# Nanobody mutations at the interface with a DUF2288 protein

The starting design was a 119-residue nanobody (VHH) modelled against a DUF2288 domain-containing protein from Alcanivoracaceae.

Target sequence: MAEPDDRALLKAKLNQETARADWRELQPFFARGQTVAVAGDLDLIEVAVAFAEDRVEQIRQWRAQGRVDAVSDDQARGWFDAGQDMWTLVVKPWVLVQPVRPH

Starting nanobody: QVQLQESGGGLVQPGGSLRLSCAASGFTFSNNRMYWVRQAPEKGLEWVSTIGKDGSYTYYKDSVKGRFTVSRDNAKNTLYLQMNSLKPEDAAQYYCATKLDFLDPELYRGQGTQVTVSS

Backbone model:
């Protein structure tokens, strides 16, 4: 289990590594089944920590709530057609994505 | 129990064509994305193509775009790969594959079918 300051360091690194990308640029990752949709009401960094720390039960709870799951074909189509901007964060082998909100 | 059976491999000359088939059972085929992956001797598995559950999304490794076409027939639980303009670098054991749970790293695949390209 990570020490408390180790988790804070992890969060800081993940925050620095969060990038903005057009969903259309993420197609290679989607094609390989590596993209994970994160609901807008969740903190992307907290979800990324859960993936990095392999918190399987937390992730399953979010899936049951419909808030974290593999990007579906229907989601991907909608985002592609809209040119949806995404907050992106890599936690190998996953690419976590969350739609950028309009103002 | 997931069962995947590939067929249609063989020996072709460079520039030739083959059509691979994959018969699927033991899961709801129409609810799952399907993949083609391949493995050359002493190499890891290489992703080749992805097709969405209803066939409307297809995606290809750059080196096979324009030469390979993935398709599926959900009424027959069958996945296909049409391979045209084959090159020596395409020679490999080809597998159809699926993931039932994206959190589980297990990739279900069949025994594969051998594609050999030689002059």
């Amino acid at each position: 289990m990570a020490e408390p300051d180790d988790r804070a360091l992890l969060k800081a690194k993940l925050n620095q590594e969060t990038a903005r990308a057009d969903w259309r640029e993420l197609q290679p990752f989607f094609a390989r089944g590596q993209t994970v949709a994160v609901a807008g009401d969740l903190d992307l960094i907290e979800v990324a920590v859960a993936f990095a720390e392999d918190r399987v039960e937390q992730i399953r709870q979010w899936r049951a709530q419909g808030r974290v799951d593999a990007v579906s074909d229907d989601q991907a189509r909608g985002w592609f057609d809209a040119g949806q901007d995404m907050w992106t964060l890599v936690v190998k082998p996953w690419v976590l994505v969350q739609p950028v909100r309009p103002h | 129990q997931v069962q995947l059976q590939e067929s249609g491999g063989g020996l072709v000359q460079p520039g030739g064509s083959l059509r691979l088939s994959c018969a699927a059972s033991g899961f709801t085929f129409s609810n799952n994305r399907m993949y083609w992956v391949r493995q050359a001797p002493e190499k890891g598995l290489e992703w080749v193509s992805t097709i969405g559950k209803d066939g409307s999304y297809t995606y290809y490794k750059d080196s096979v775009k324009g030469r390979f076409t993935v398709s599926r027939d959900n009424a027959k639980n069958t996945l296909y790969l049409q391979m045209n303009s084959l090159k020596p670098e395409d020679a490999a054991q080809y597998y159809c594959a699926t993931k039932l749970d994206f959190l589980d790293p297990e990739l279900y695949r069949g025994q594969g079918t051998q594609v050999t390209v030689s002059s």

All three binding loops met the target. With each chain numbered sequentially, CDR1 Arg33 formed a salt bridge with target Asp73, while Tyr35 and framework Trp47 lay against target Arg32. CDR2 spanned the helical segments around target Ala31 and Asp73. In CDR3, Asp101 paired with target Arg63, and Phe102 and Leu103 covered a largely nonpolar patch including target Val36, Phe51 and Ile59.

All structures were predicted, and effects on binding were computed from them rather than measured. Each candidate was made from, and compared with, the best design so far, called the reference.

## 1. Phe102→Tyr

Phe102 in CDR3 lay against target Val36, Arg63, Asp69 and Ala70. Tyrosine ranked about the same and was not kept. It retained only the Ala70 contact, but gains elsewhere, including a salt bridge from binder Asp54 to target Arg77, may have compensated.

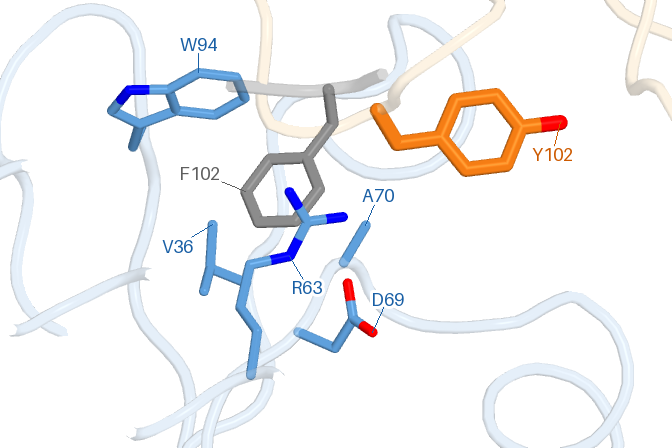
Phe102→Tyr near Val36, Arg63 and Ala70, with the old side chain gray, the new one orange and target residues blue. These views use one predicted model apiece and draw its polar contacts as dashes; the description keeps to bonds found in a majority of the models.

## 2. Leu103→Asn

The neighboring Leu103 touched target Phe51, Ile59 and Arg63. With asparagine, predicted affinity was far lower. No reliable pose emerged, though a polar amide is plausibly a poor match for this greasy surface.

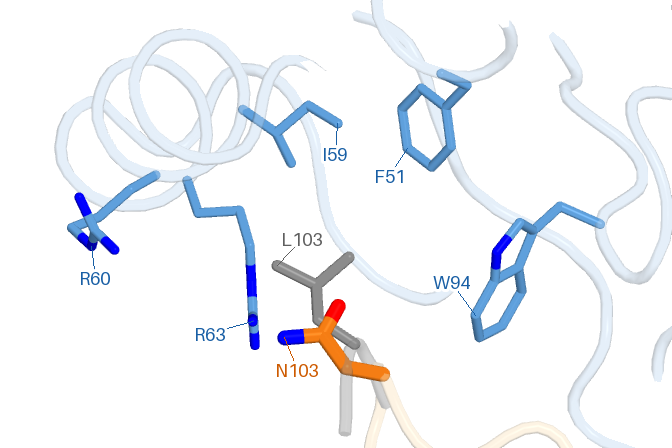
Leu103→Asn beside target Phe51, Ile59 and Arg63.

## 3. Ser56→Asp

Ser56 in CDR2 was hydrogen-bonded to target Arg77. The calculation disfavored aspartate. It formed a salt bridge with Arg77 but also sat close to target Asp73, and repulsion between the carboxylates probably outweighed that gain.

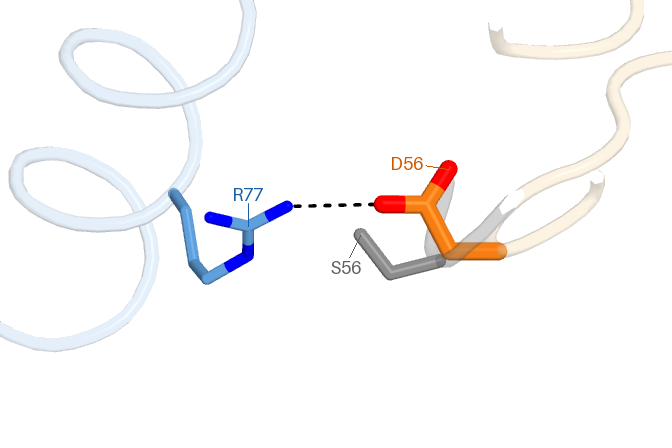
Ser56→Asp with target Arg77.

## 4. Tyr57→Lys

Tyr57 in CDR2 rested against target Asp73 and Ala76. The lysine candidate ranked far worse. It could not be placed with confidence; a flexible, charged chain may be unable to replace the ring's broad surface, even near an acidic residue.

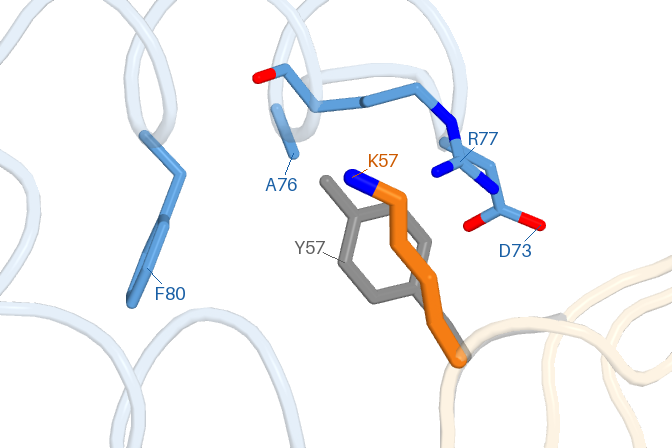
Tyr57→Lys laid onto the earlier design's pose, near target Asp73, Ala76 and Arg77.

## 5. Tyr57→Phe

This mutation removed only the hydroxyl from the ring beside target Asp73 and Ala76. The candidate was predicted to bind more tightly and became the reference. Phe57 contacted target Phe30 and Asp73, and binder Lys53 gained a salt bridge to target Asp74. Binder Arg33 moved its hydrogen bond from the backbone of target Phe30 to that of Val71. The less polar ring probably settled better against Phe30.

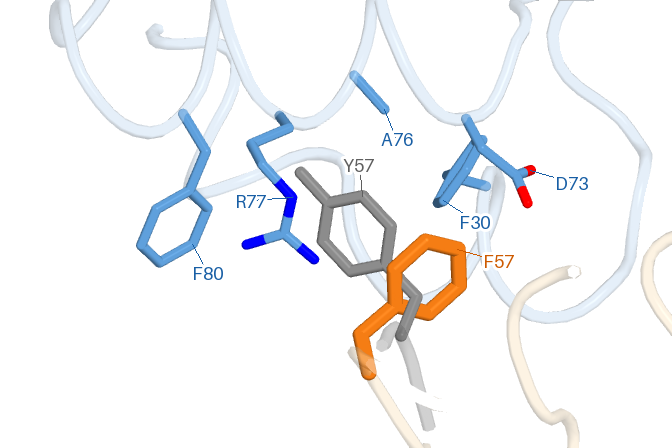
Tyr57→Phe among target Phe30, Asp73 and Ala76.

## 6. Tyr59→Ser

In the new reference, CDR2 Tyr59 hydrogen-bonded to target Gln27 and lay across Gln27, Phe30 and Ala31. Serine gave a much poorer predicted binder. It only grazed Ala31, apparently being too short to cover this helical surface.

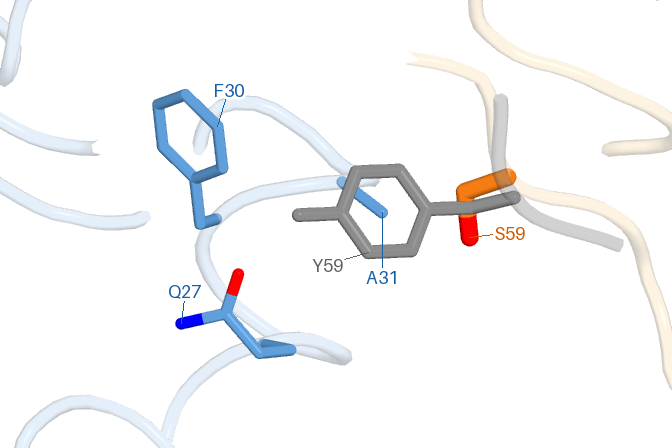
Tyr59→Ser facing target Gln27, Phe30 and Ala31.

## 7. Pro105→Tyr

Pro105 in CDR3 leaned on target Pro93. Predicted affinity was essentially unchanged with tyrosine, so proline stayed. The larger ring met the same residue and found no additional partner.

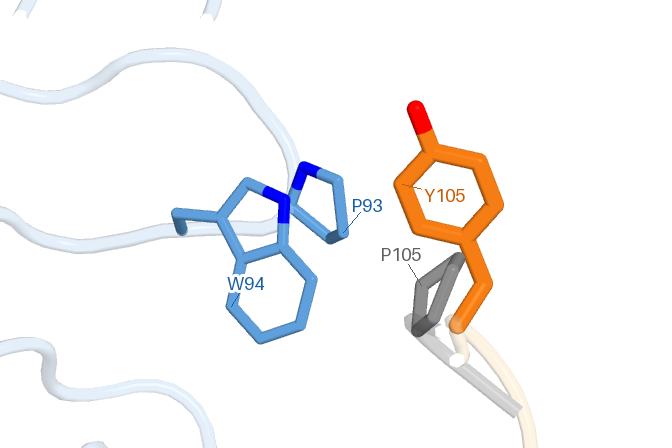
Pro105→Tyr beside target Pro93 and Trp94.

## 8. Gly52→Tyr

Gly52 in CDR2 made only glancing contact with target Asp73. Tyrosine was strongly disfavored by the calculation. It reached target Phe30 and Asp73, but binder Phe57 lost Phe30 and binder Lys53 lost its salt bridge to Asp74. The added bulk probably crowded out well-placed neighbors.

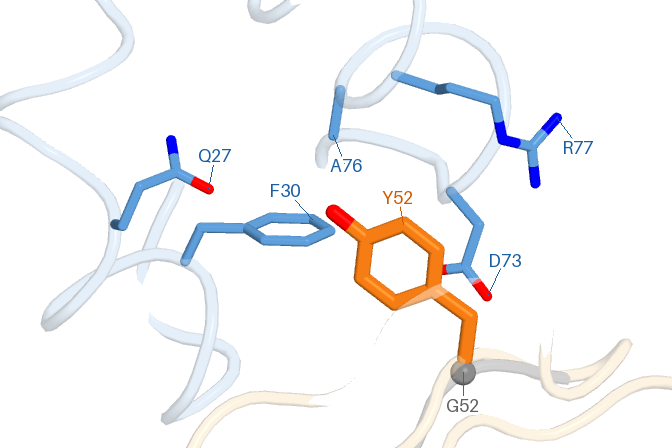
Gly52→Tyr near target Phe30 and Asp73.

## 9. Thr50→Met

Thr50 in CDR2 touched target Ala31 and hydrogen-bonded to its backbone. The methionine candidate was predicted to bind more weakly. Met50 contacted target Phe30 and Ala31, but the hydrogen bond disappeared, as did the salt bridge from binder Lys53. Extra nonpolar contact seemingly could not make up for the hydroxyl.

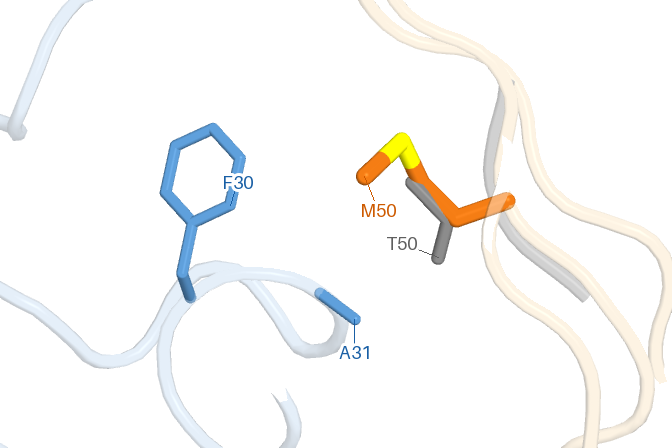
Thr50→Met with target Phe30 and Ala31.

## 10. Arg33→Glu

Besides pairing with target Asp73, binder Arg33 lay against Phe30 and hydrogen-bonded to the Val71 backbone. Glutamate ranked far worse. These interactions vanished, along with the salt bridge from binder Lys53. The new negative charge sat near Asp73, probably turning attraction into repulsion.

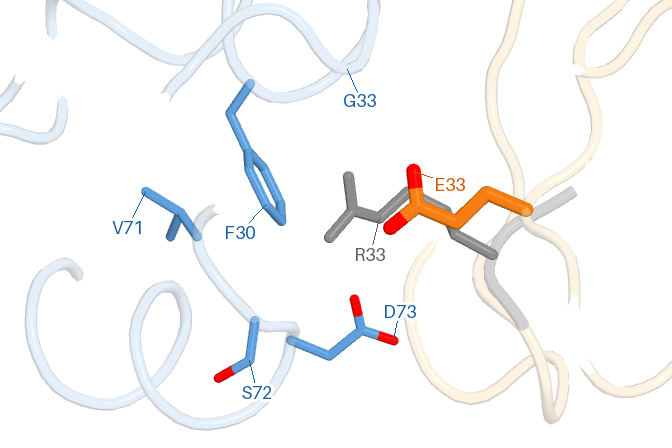
Arg33→Glu near target Phe30, Val71 and Asp73.

## 11. Pro105→Gly

This mutation removed the binder ring touching target Pro93. The ranking hardly moved, and the reference was retained. Glycine had no consistent target contact, while binder Lys99 gained a hydrogen bond to the backbone of target Arg32. Together with the tyrosine result, this suggested that side chain 105 contributed little.

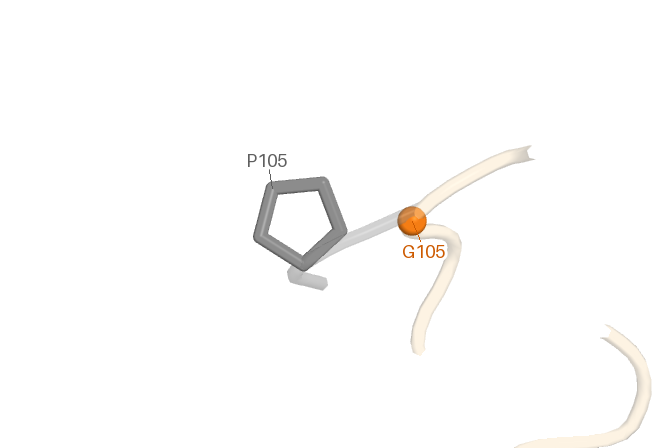
Pro105→Gly, with the old binder laid onto the new pose and no target residue near enough to draw.

## 12. Tyr59→Thr

A small, branched alcohol replaced the binder ring covering target Gln27, Phe30 and Ala31. Predicted affinity fell sharply. The pose was uncertain, but as with serine, a hydroxyl on a short side chain seemed insufficient.

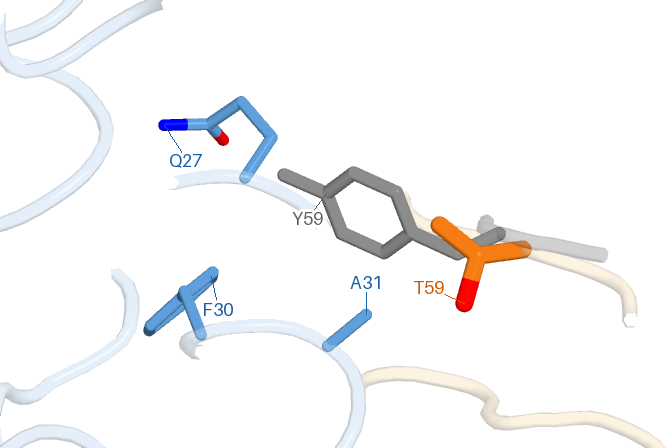
Tyr59→Thr beside target Gln27, Phe30 and Ala31.

## 13. Tyr59→Val

The same tyrosine, with its hydrogen bond to target Gln27, was exchanged for a nonpolar residue. This candidate was a far poorer predicted binder. It yielded no dependable pose. The three substitutions together suggested a need for tyrosine's reach and flat surface, whatever the polarity of the smaller replacement.

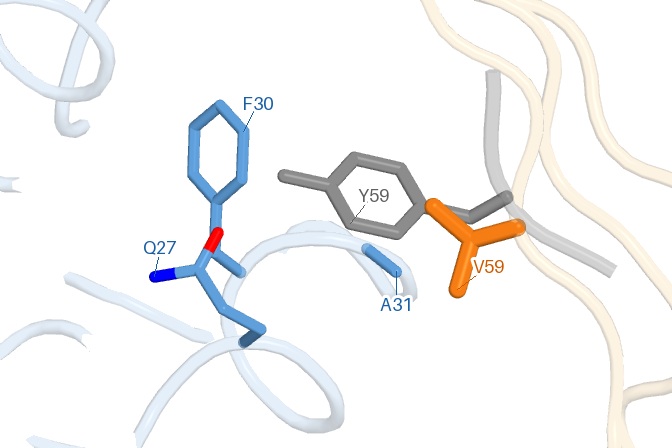
Tyr59→Val with target Gln27, Phe30 and Ala31.

## 14. Arg33→Trp

An indole replaced the charged binder side chain that engaged target Phe30, Val71 and Asp73. The candidate ranked worse. Tryptophan kept contact with Phe30 and hydrogen-bonded to Asp73, but offered no salt bridge, and binder Lys53 lost its backbone hydrogen bond to Asp73. The milder penalty than with glutamate fit a preference for positive charge here.

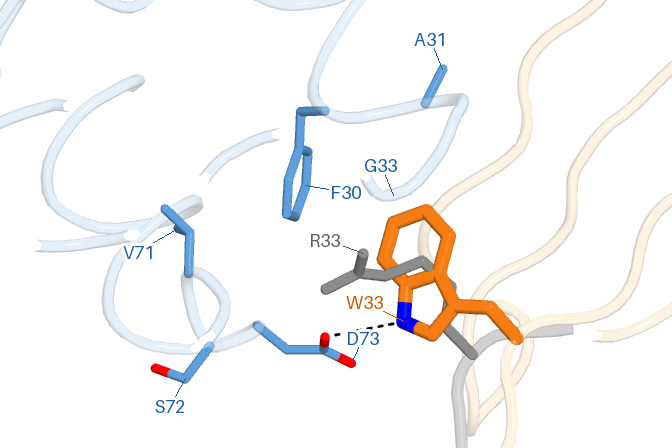
Arg33→Trp among target Phe30, Val71 and Asp73.

## 15. Thr50→Ser

This mutation took a methyl group from the binder threonine beside target Ala31. The calculation showed no clear preference, and threonine stayed. Serine preserved the hydrogen bond to the Ala31 backbone that methionine had lost, suggesting that the hydroxyl mattered more than the methyl.

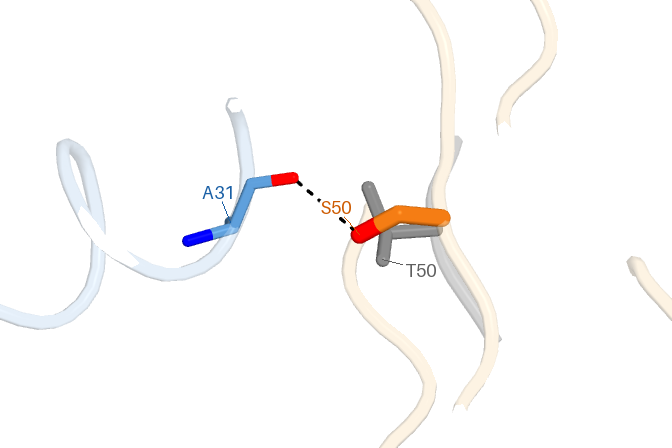
Thr50→Ser next to target Ala31.

## 16. Leu103→Phe

In the reference, binder Leu103 contacted target Phe51 and Ile59. Predicted affinity was lower with phenylalanine. The ring reached target Val36, Phe51, Arg63, Asp69 and Trp94, while binder Phe102 left Val36, Arg63 and Asp69 for target residues 33–35. The adjacent rings probably competed for one patch.

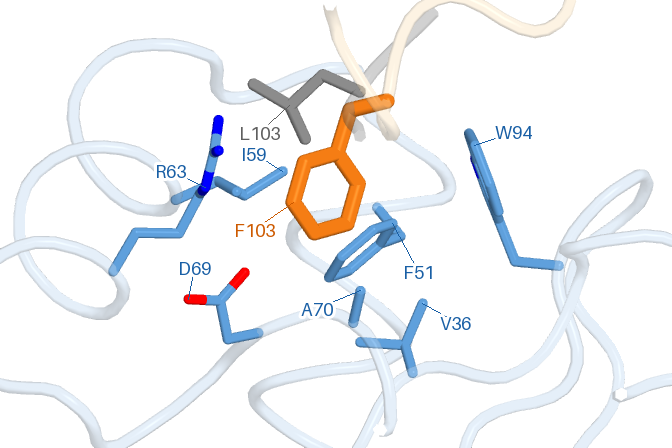
Leu103→Phe near target Val36, Phe51, Arg63 and Trp94.

## 17. Phe102→Asn

Binder Phe102 lay against target Val36, Phe51, Arg63, Asp69 and Ala70, with its backbone hydrogen-bonded to Trp94. Asparagine was favored by the calculation and was kept. It merely brushed the target, but binder Leu103 left Ile59 and took up contacts with Val36, Arg63 and Asp69. Removing the ring, which tyrosine had preserved, may have let leucine fit this patch better.

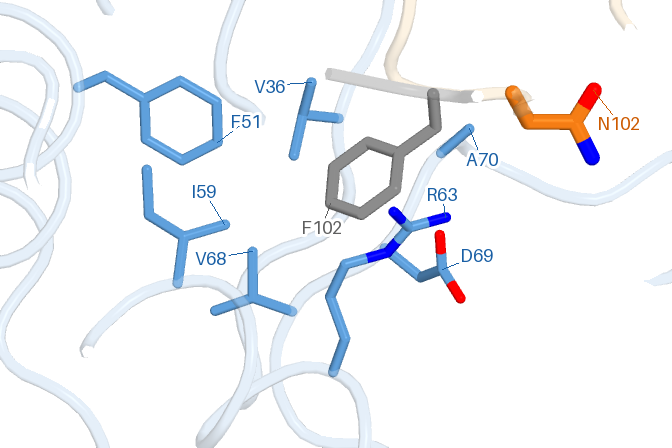
Phe102→Asn beside target Val36, Arg63, Asp69 and Ala70.

## Final design and target preferences

The best design carried Tyr57→Phe/Phe102→Asn. It ranked far better than the start, and its interface was predicted with confidence.

Final nanobody: QVQLQESGGGLVQPGGSLRLSCAASGFTFSNNRMYWVRQAPEKGLEWVSTIGKDGSFTYYKDSVKGRFTVSRDNAKNTLYLQMNSLKPEDAAQYYCATKLDNLDPELYRGQGTQVTVSS

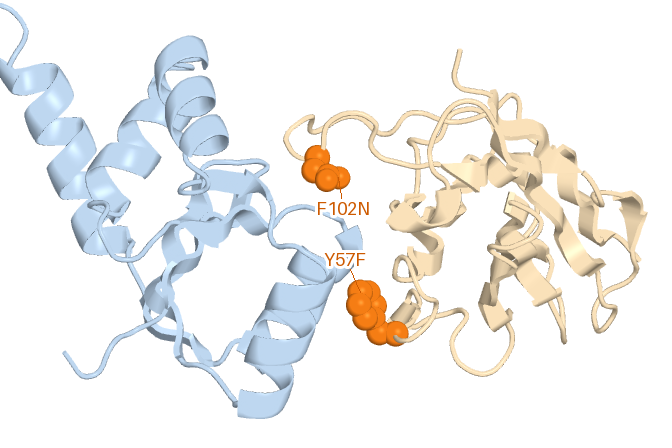
The final complex, with the target pale blue, the binder pale orange and the side chains from Tyr57→Phe/Phe102→Asn as orange spheres.

Around target Phe30 and Ala31, the predictions favored aromatic cover from binder Phe57 and Tyr59, with a small hydroxyl-bearing residue at position 50. Near target Asp73 and Asp74, they favored binder Arg33, accompanied by Lys53, with glycine leaving room at position 52. In CDR3 they favored Leu103 against target Val36 and Trp94, with asparagine rather than a ring at position 102. Binder position 105 tolerated both large and small residues.

The calculations argued against negative charge near target Asp73, lysine at binder position 57, short side chains at 59, asparagine at 103, and added bulk at 50, 52 or 103, where new contacts came at the expense of existing ones.